# Fitting a minibinder to a Lysobacter phage head closure protein

The binder covers a few strands of the Lysobacter phage head closure protein and an adjoining loop, where exposed hydrophobic side chains lie among acidic ones. All structures and binding effects described here are computed, not measured.

Target: MSTLAPRLRHAITFEEQIEVRDSEGVVSVSWAPVYLDSETPLIDVPAEVLTGPGREFLQSGQMQSDVAARITCRWFPGGINSSWRILWDGRIFNIKGVPDTDSTGRREWRIKATAGINDGQ

Starting binder: QSRREEYRKFFKVPRKLVRYYKREGVKGLTVADIKKKFKKEAKKEGLNPKNLELYFVVFMKALKRELAKQ

In silico complex, binder last:
């Protein structure tokens, strides 16, 4: 059993989409940092980031070739919403599916990530 | 400015202001009153004025969540 803290050498940021109304009343959607609560932004969250497709699971001849990274961070209550995105090292990742936990269910989040579009938002 | 650097500056503003409004209350205040104070604190921290509307939405979400716990 490897300890989690030494593996978390990278920093990731979770973002969610927020509706913003401009002065003309036009609603647009922008990405903004996720807050777990008023004191806990998910900015520069320590994480392990393993780039490249993982071949750990095959489903009856199906391959998960669109996975660009497997990301691990410390568990937190409330869960990770699959509609969030992840920023790391100038890159954007989308979350694939619902993140898994470790065997205890409360140590770490295990996230499969696909490459996102860097649109400068 | 990089998004990461801006977020590091931003995170202090909602923390400070949510604590302030939890202590002092919001009775009799309009959204405009709260926004005025938010803009003042955001300017003090040097946040990009082009993003202030977005940051205010994020702040108000955090404030409403925290006040609902009372």
């Amino acid at each position: 059993m490897s300890t989690l803290a030494p593996r978390l050498r990278h920093a990731i940021t979770f973002e969610e989409q927020i509706e913003v109304r401009d002065s003309e009343g036009v609603v647009s959607v922008s990405w903004a940092p996720v807050y777990l609560d008023s004191e806990t932004p998910l900015i520069d969250v320590p994480a392990e980031v393993l780039t490249g497709p993982g071949r750990e699971f095959l489903q009856s001849g199906q391959m998960q070739s669109d996975v660009a990274a497997r990301i691990t961070c410390r568990w937190f209550p409330g869960g990770i919403n699959s509609s969030w995105r992840i920023l790391w090292d100038g890159r954007i990742f989308n979350i694939k599916g619902v993140p898994d936990t470790d065997s205890t269910g409360r140590r770490e989040w295990r996230i499969k990530a696909t490459a996102g579009i860097n649109d400068g938002q | 400015q990089s998004r990461r650097e801006e977020y590091r500056k931003f995170f202090k503003v909602p923390r400070k202001l949510v604590r302030y409004y939890k202590r002092e209350g919001v009775k009799g205040l309009t959204v405009a009153d709260i926004k005025k104070k938010f803009k003042k604190e955001a300017k003090k921290e040097g946040l990009n004025p082009k993003n202030l509307e977005l940051y205010f939405v994020v702040f108000m979400k955090a404030l409403k969540r925290e006040l609902a716990k009372q």

The binder's first and third helices form the interface. Each variant is compared with the parent sequence, the best design up to that point. Mutated residues always belong to the binder, and the residues they touch to the target.

## The acidic loop and neighbouring strands

Binder Arg8 forms a salt bridge with target Asp44, and Val57 rests on Ile18. With tyrosine in place of Arg8 and alanine in place of Val57, does the variant bind more tightly?

Result: Yes, tighter binding is predicted, and this becomes the parent sequence. Tyr8 packs on target Ile43 and hydrogen-bonds to Asp44, while Ala57 only grazes the strand. The ring may help by combining hydrophobic and polar contact, but either mutation could be responsible.

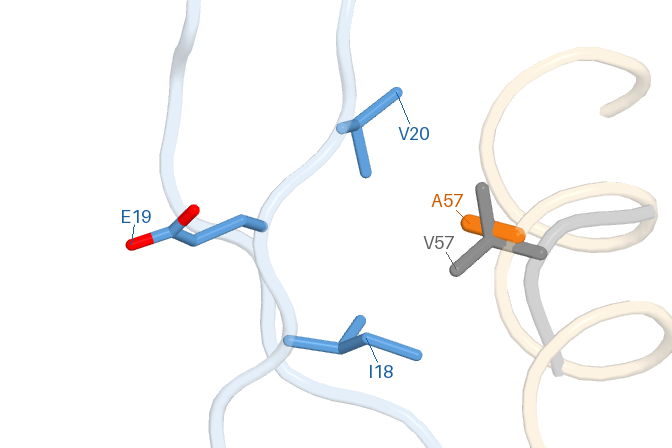
Alanine in place of Val57 near target Ile18, Glu19 and Val20, with the old side chain gray, the new one orange and target residues blue. The close-ups each come from a single predicted structure, whose polar contacts are dashed; the discussion ignores those that don't recur across predictions.

Binder Arg19 pairs with target Glu39, and Arg65 hydrogen-bonds to the Leu36 backbone. Do glutamate in place of Arg19 and lysine in place of Arg65 hurt binding?

Result: No, predicted binding is essentially unchanged, and the parent stays. Lys65 keeps the backbone bond. The binder's new glutamate faces a like charge, suggesting that the lost salt bridge matters little.

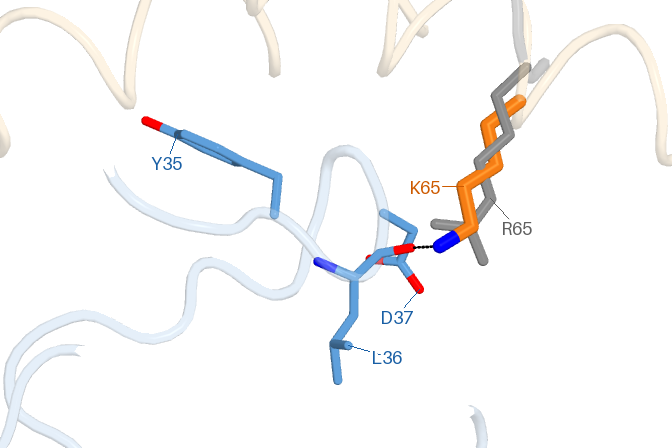
Lysine in place of Arg65, beside target Tyr35, Leu36 and Asp37.

Binder Arg3 pairs with target Glu15 and touches Gln121 near Arg85, while Tyr8 contacts Ile43 and Asp44. What do aspartate in place of Arg3 and phenylalanine in place of Tyr8 do to affinity?

Result: They reduce predicted affinity, and the binder cannot be placed confidently. Aspartate may repel target Glu15, and phenylalanine lacks tyrosine's hydrogen-bonding hydroxyl.

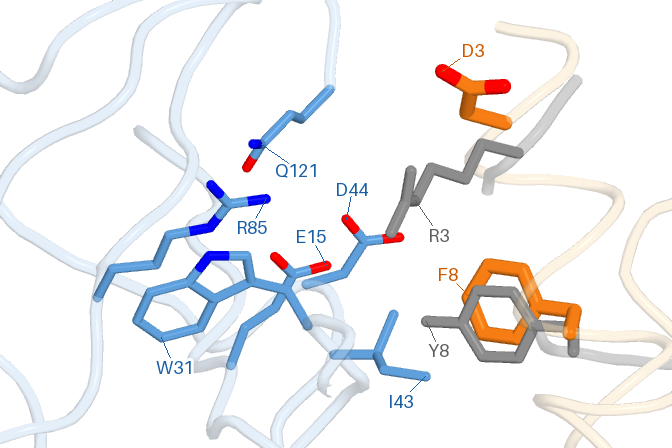
Aspartate in place of Arg3 and phenylalanine in place of Tyr8, with target Glu15, Ile43 and Asp44.

The parent still has Tyr8 on target Ile43 and Asp44, and Arg19 on Glu39. Does a variant with asparagine in place of each bind more tightly?

Result: No, modelled binding is weaker. Both asparagines hydrogen-bond to the respective acids, but the packing on target Ile43 disappears. That seems the likelier cost, since position 19 tolerates even a charge reversal in an earlier variant.

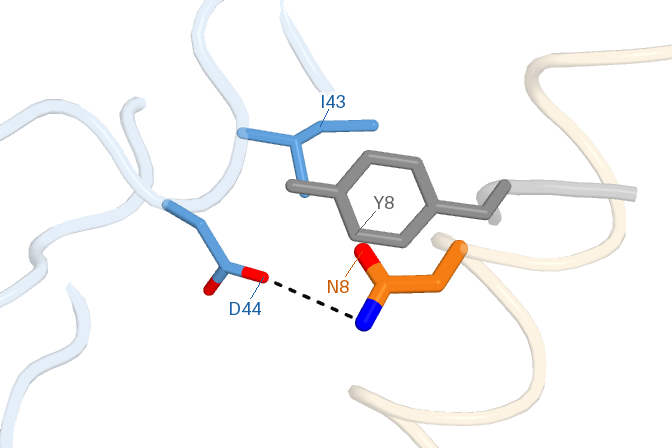
Asparagine in place of Tyr8, near target Ile43 and Asp44.

## The hydrophobic strand face and its borders

Binder Arg4 forms a salt bridge with target Asp44, and Leu54 lies on Val20, Ser30 and Ala32. Do glutamate in place of Arg4 and glutamine in place of Leu54 hurt binding?

Result: Yes, they hurt predicted binding and leave the pose uncertain. An acid facing an acid, or an amide on a largely hydrophobic patch, could explain this.

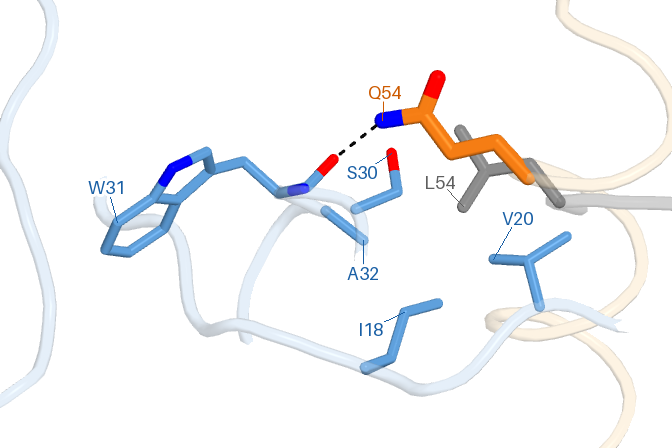
Glutamine in place of Leu54, with target Ile18, Val20, Ser30 and Ala32.

Beside Leu54 and its patch, binder Ala57 skims target Ile18, Glu19 and Val20. What do aspartate in place of Leu54 and lysine in place of Ala57 do to affinity?

Result: Computed affinity falls sharply, with no reliable pose. Covering hydrophobic surface with charged groups probably costs them their water with little in return.

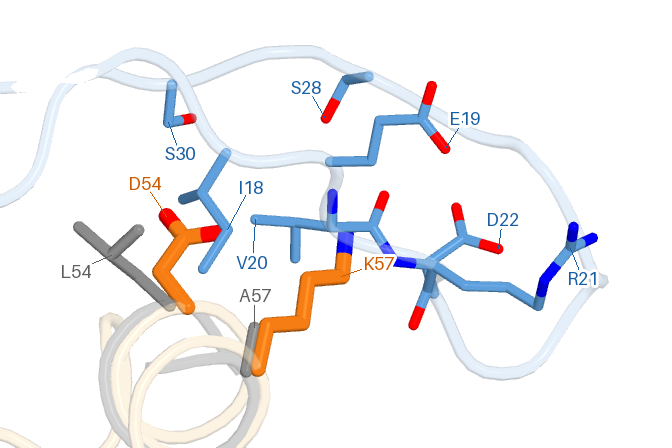
Aspartate in place of Leu54 and lysine in place of Ala57, laid onto the parent's pose near target Ile18, Val20 and Ser30.

Binder Tyr7 packs on target Pro33 and Ile43 and hydrogen-bonds to Glu15, while Lys61 pairs with Glu16. With threonine in place of Tyr7 and tyrosine in place of Lys61, is binding tighter?

Result: No, it is predicted to be much weaker, and the placement is uncertain. Threonine is probably too short to span tyrosine's partners, and Tyr61 cannot form a salt bridge.

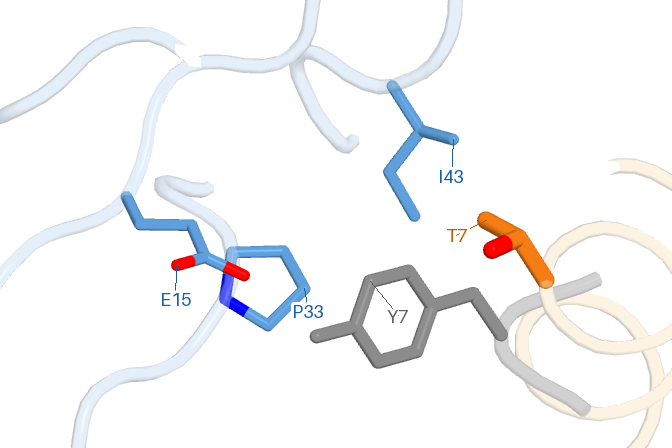
Threonine in place of Tyr7, with target Glu15, Pro33 and Ile43.

Binder Arg4 lies against target Asp44, and Glu53 brushes Val20 and Arg21. Do serine in place of Arg4 and aspartate in place of Glu53 hurt binding?

Result: No, they help predicted binding, and both are carried forward. Ser4 hydrogen-bonds to target Asp44, and Asp53 remains peripheral. Tyr8 gains a bond to the target's Ile43 backbone and Ala57 settles on Val20, so the helices may sit more snugly.

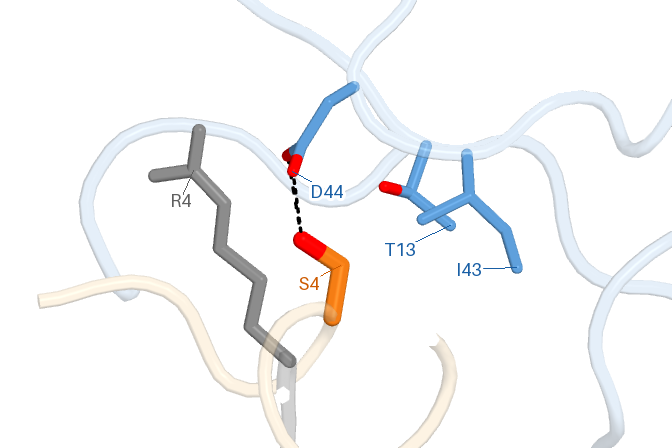
Serine in place of Arg4, near target Thr13, Ile43 and Asp44.

Binder Ala57 now touches target Val20, while Lys61 pairs with Glu16 and packs on Ile18. What do methionine in place of Ala57 and glutamate in place of Lys61 do to affinity?

Result: They greatly reduce modelled affinity, and no dependable pose emerges. Repulsion from target Glu16 is a plausible cause, though methionine may contribute.

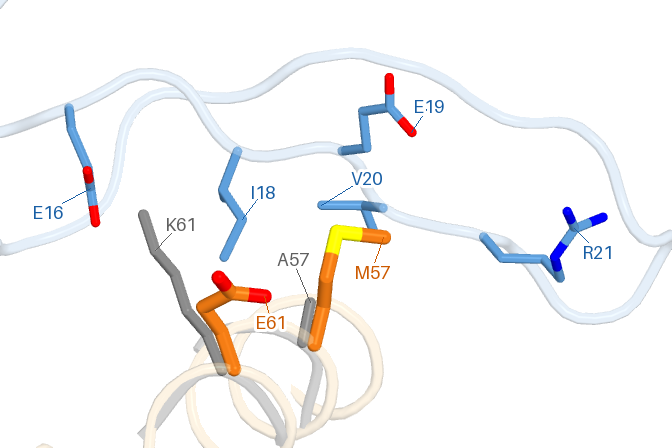
Methionine in place of Ala57 and glutamate in place of Lys61, laid onto the parent's pose near target Glu16, Ile18 and Val20.

Binder Gln1 has no lasting target contact, and Ala57 sits on target Val20. With glutamate in place of Gln1 and lysine in place of Ala57, is binding tighter?

Result: No, it is expected to be weaker. Glu1 makes no steady contact either. Lys57 reaches target Ile18 and the Glu19 backbone, but Lys61 loses its packing on Ile18 and Tyr8 its bond to Ile43. The long lysine may shift the binder.

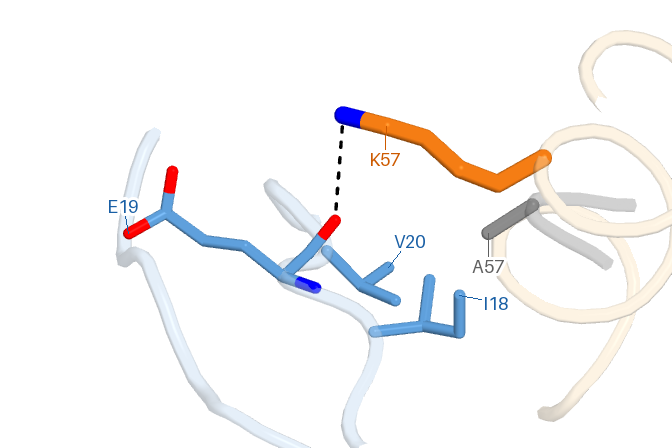
Lysine in place of Ala57, with target Ile18, Glu19 and Val20.

## Around target Tyr35 and Ile43

Binder Tyr7 covers target Thr13, Glu15, Pro33 and Ile43, and Arg65 bonds to the backbone of Tyr35 and Leu36. Do leucine in place of Tyr7 and proline in place of Arg65 hurt binding?

Result: Yes, predicted binding suffers badly, and the pose is unresolved. Leucine cannot hydrogen-bond to target Glu15, and proline may distort the third helix.

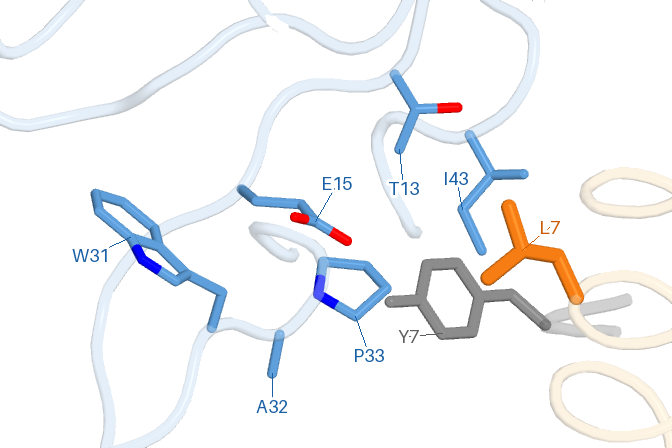
Leucine in place of Tyr7, among target Thr13, Glu15, Pro33 and Ile43.

Binder Phe11 packs on target Tyr35, Glu39 and Pro41, and Leu54 on Val20 and Ala32. What do tryptophan in place of Phe11 and glutamate in place of Leu54 do to affinity?

Result: Predicted affinity drops steeply, without a trustworthy pose. Every polar replacement of Leu54 accompanies a loss, so tryptophan itself is hard to judge.

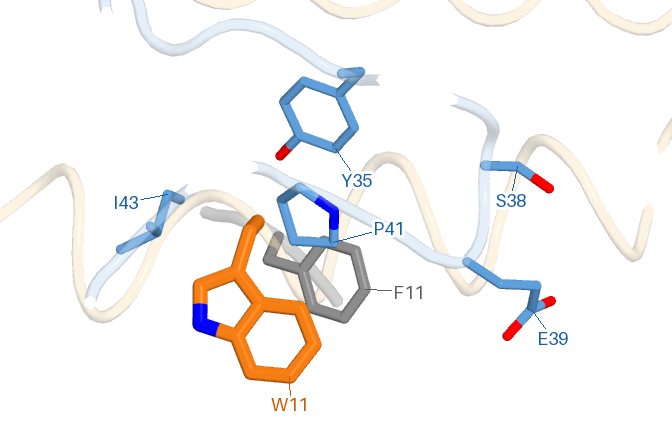
Tryptophan in place of Phe11, near target Tyr35, Glu39 and Pro41.

Binder Arg3 rests on target Leu87 near Arg85, and Tyr8 lies on Ile43 and Asp44. With glutamate in place of Arg3 and alanine in place of Tyr8, is binding tighter?

Result: No, computed binding is far weaker, and the pose is uncertain. Alanine probably leaves target Ile43 less covered, and any attraction between Glu3 and target Arg85 may be offset by nearby Glu15.

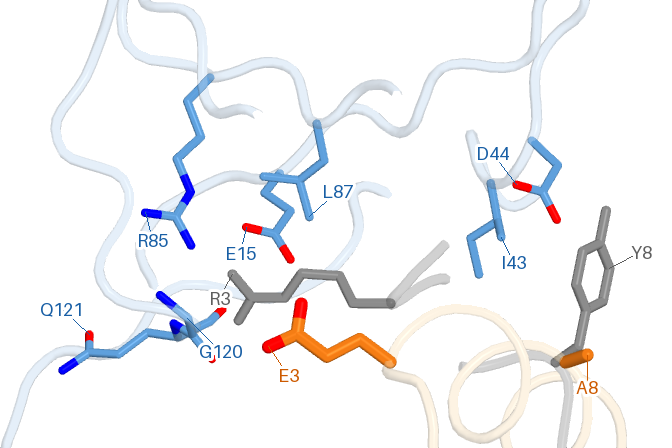
Glutamate in place of Arg3 and alanine in place of Tyr8, with target Glu15, Ile43, Arg85 and Leu87.

Binder Ser4 hydrogen-bonds to target Asp44, and Val58 packs on Tyr35. Do glutamate in place of Ser4 and phenylalanine in place of Val58 hurt binding?

Result: Yes, heavily, according to the prediction, which finds no convincing pose. Glutamate may again repel target Asp44, and the ring may be too bulky for valine's space.

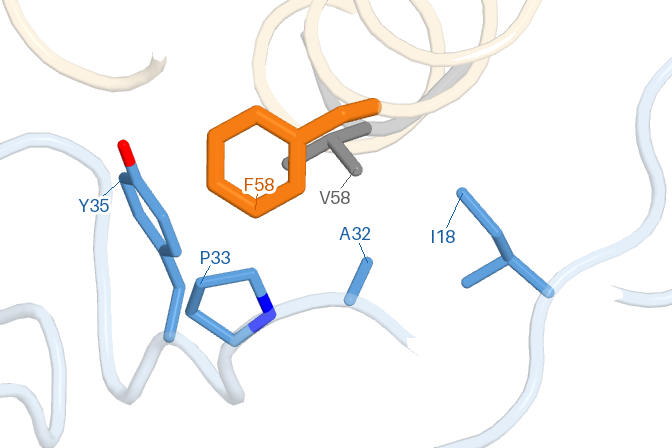
Phenylalanine in place of Val58, near target Ile18, Pro33 and Tyr35.

Neither Pro14 nor Ala62 of the parent touches the target consistently. What do isoleucine in place of Pro14 and valine in place of Ala62 do to affinity?

Result: They raise predicted affinity greatly, giving a new parent sequence. Ile14 packs on target Tyr35 and Ser38, Val62 packs on Ser38, and the backbone of binder Tyr7 gains a hydrogen bond to Tyr35. The branched side chains probably fill space around the loop, and removing proline may steady the first helix.

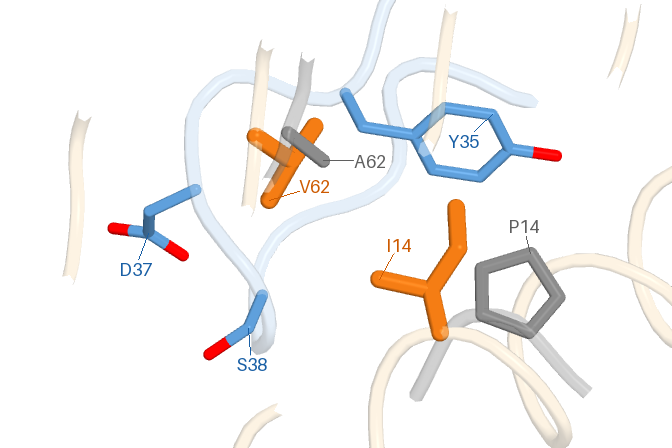
Isoleucine in place of Pro14 and valine in place of Ala62, with target Tyr35, Asp37 and Ser38.

## The rim near target Asp44 and Val20

Binder Ser4 bonds to target Asp44, and Ala57 now only grazes Ile18 and Glu19. With lysine in place of Ser4 and histidine in place of Ala57, is binding tighter?

Result: No, modelled binding is about the same, and the parent stays. Lys4 pairs with target Asp44 and His57 packs on Val20, but binder Tyr7 and Phe11 lose contacts with target Tyr35. Gains and losses may cancel.

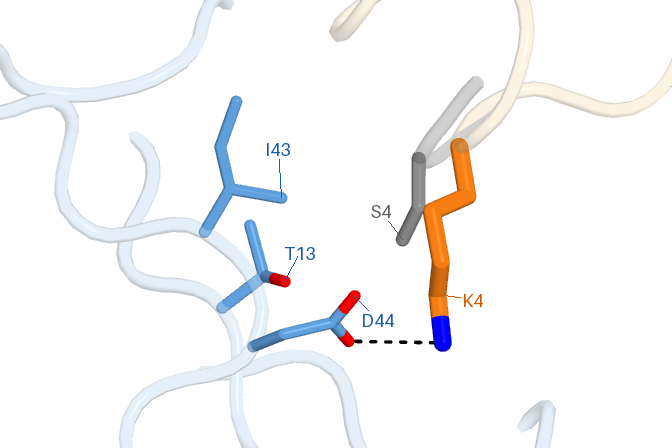
Lysine in place of Ser4, near target Thr13, Ile43 and Asp44.

Binder Tyr8 packs on target Ile43 and bonds to its backbone, while Asp53 skims Val20 through Ser23. Do arginine in place of Tyr8 and glutamine in place of Asp53 hurt binding?

Result: No, predicted binding is essentially unchanged, and the parent is kept. Arg8 regains its salt bridge with target Asp44, perhaps compensating for the ring, and Gln53 stays peripheral.

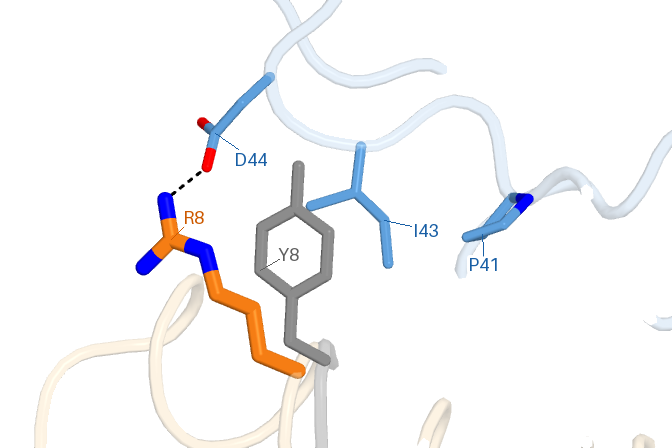
Arginine in place of Tyr8, with target Pro41, Ile43 and Asp44.

## What this surface asks of a binder

The best design carries Ser4, Tyr8, Ile14, Asp53, Ala57 and Val62. It has a confidently modelled interface and is predicted to bind far better than the starting binder.

Final binder: QSRSEEYYKFFKVIRKLVRYYKREGVKGLTVADIKKKFKKEAKKEGLNPKNLDLYFAVFMKVLKRELAKQ

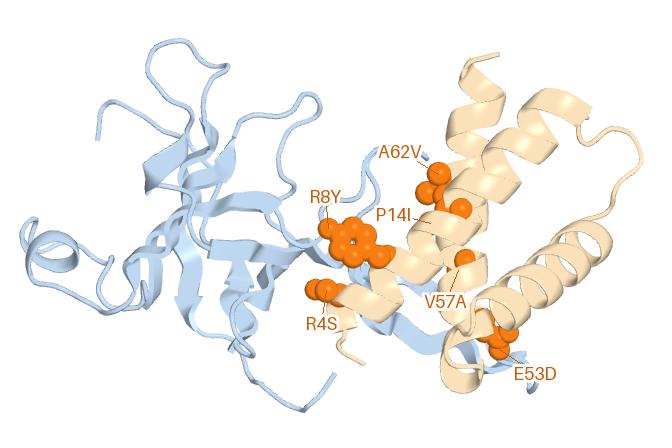
The final complex, with the target pale blue, the binder pale orange and the side chains that differ from the start as orange spheres.

Because the mutations come in pairs, each position's role is an inference. The predictions favor hydrophobic coverage: binder Leu54 on target Val20 and Ala32, with Phe11, Ile14, Val58 and Val62 around target Tyr35 and Ser38. They favor tyrosine at binder position 7, combining packing with a bond to target Glu15, and tyrosine or arginine at position 8. Serine or lysine at position 4 suits target Asp44, while Arg3 and Lys61 complement target Glu15 and Glu16. Position 65 accepts arginine or lysine, position 57 alanine or histidine, and positions 19 and 53 appear tolerant.

The predictions disfavor acids at binder positions 3, 4 and 61, polar residues at 54, smaller side chains at 7 and 8, lysine at 57, and possibly a bulky ring at 58 or proline at 65.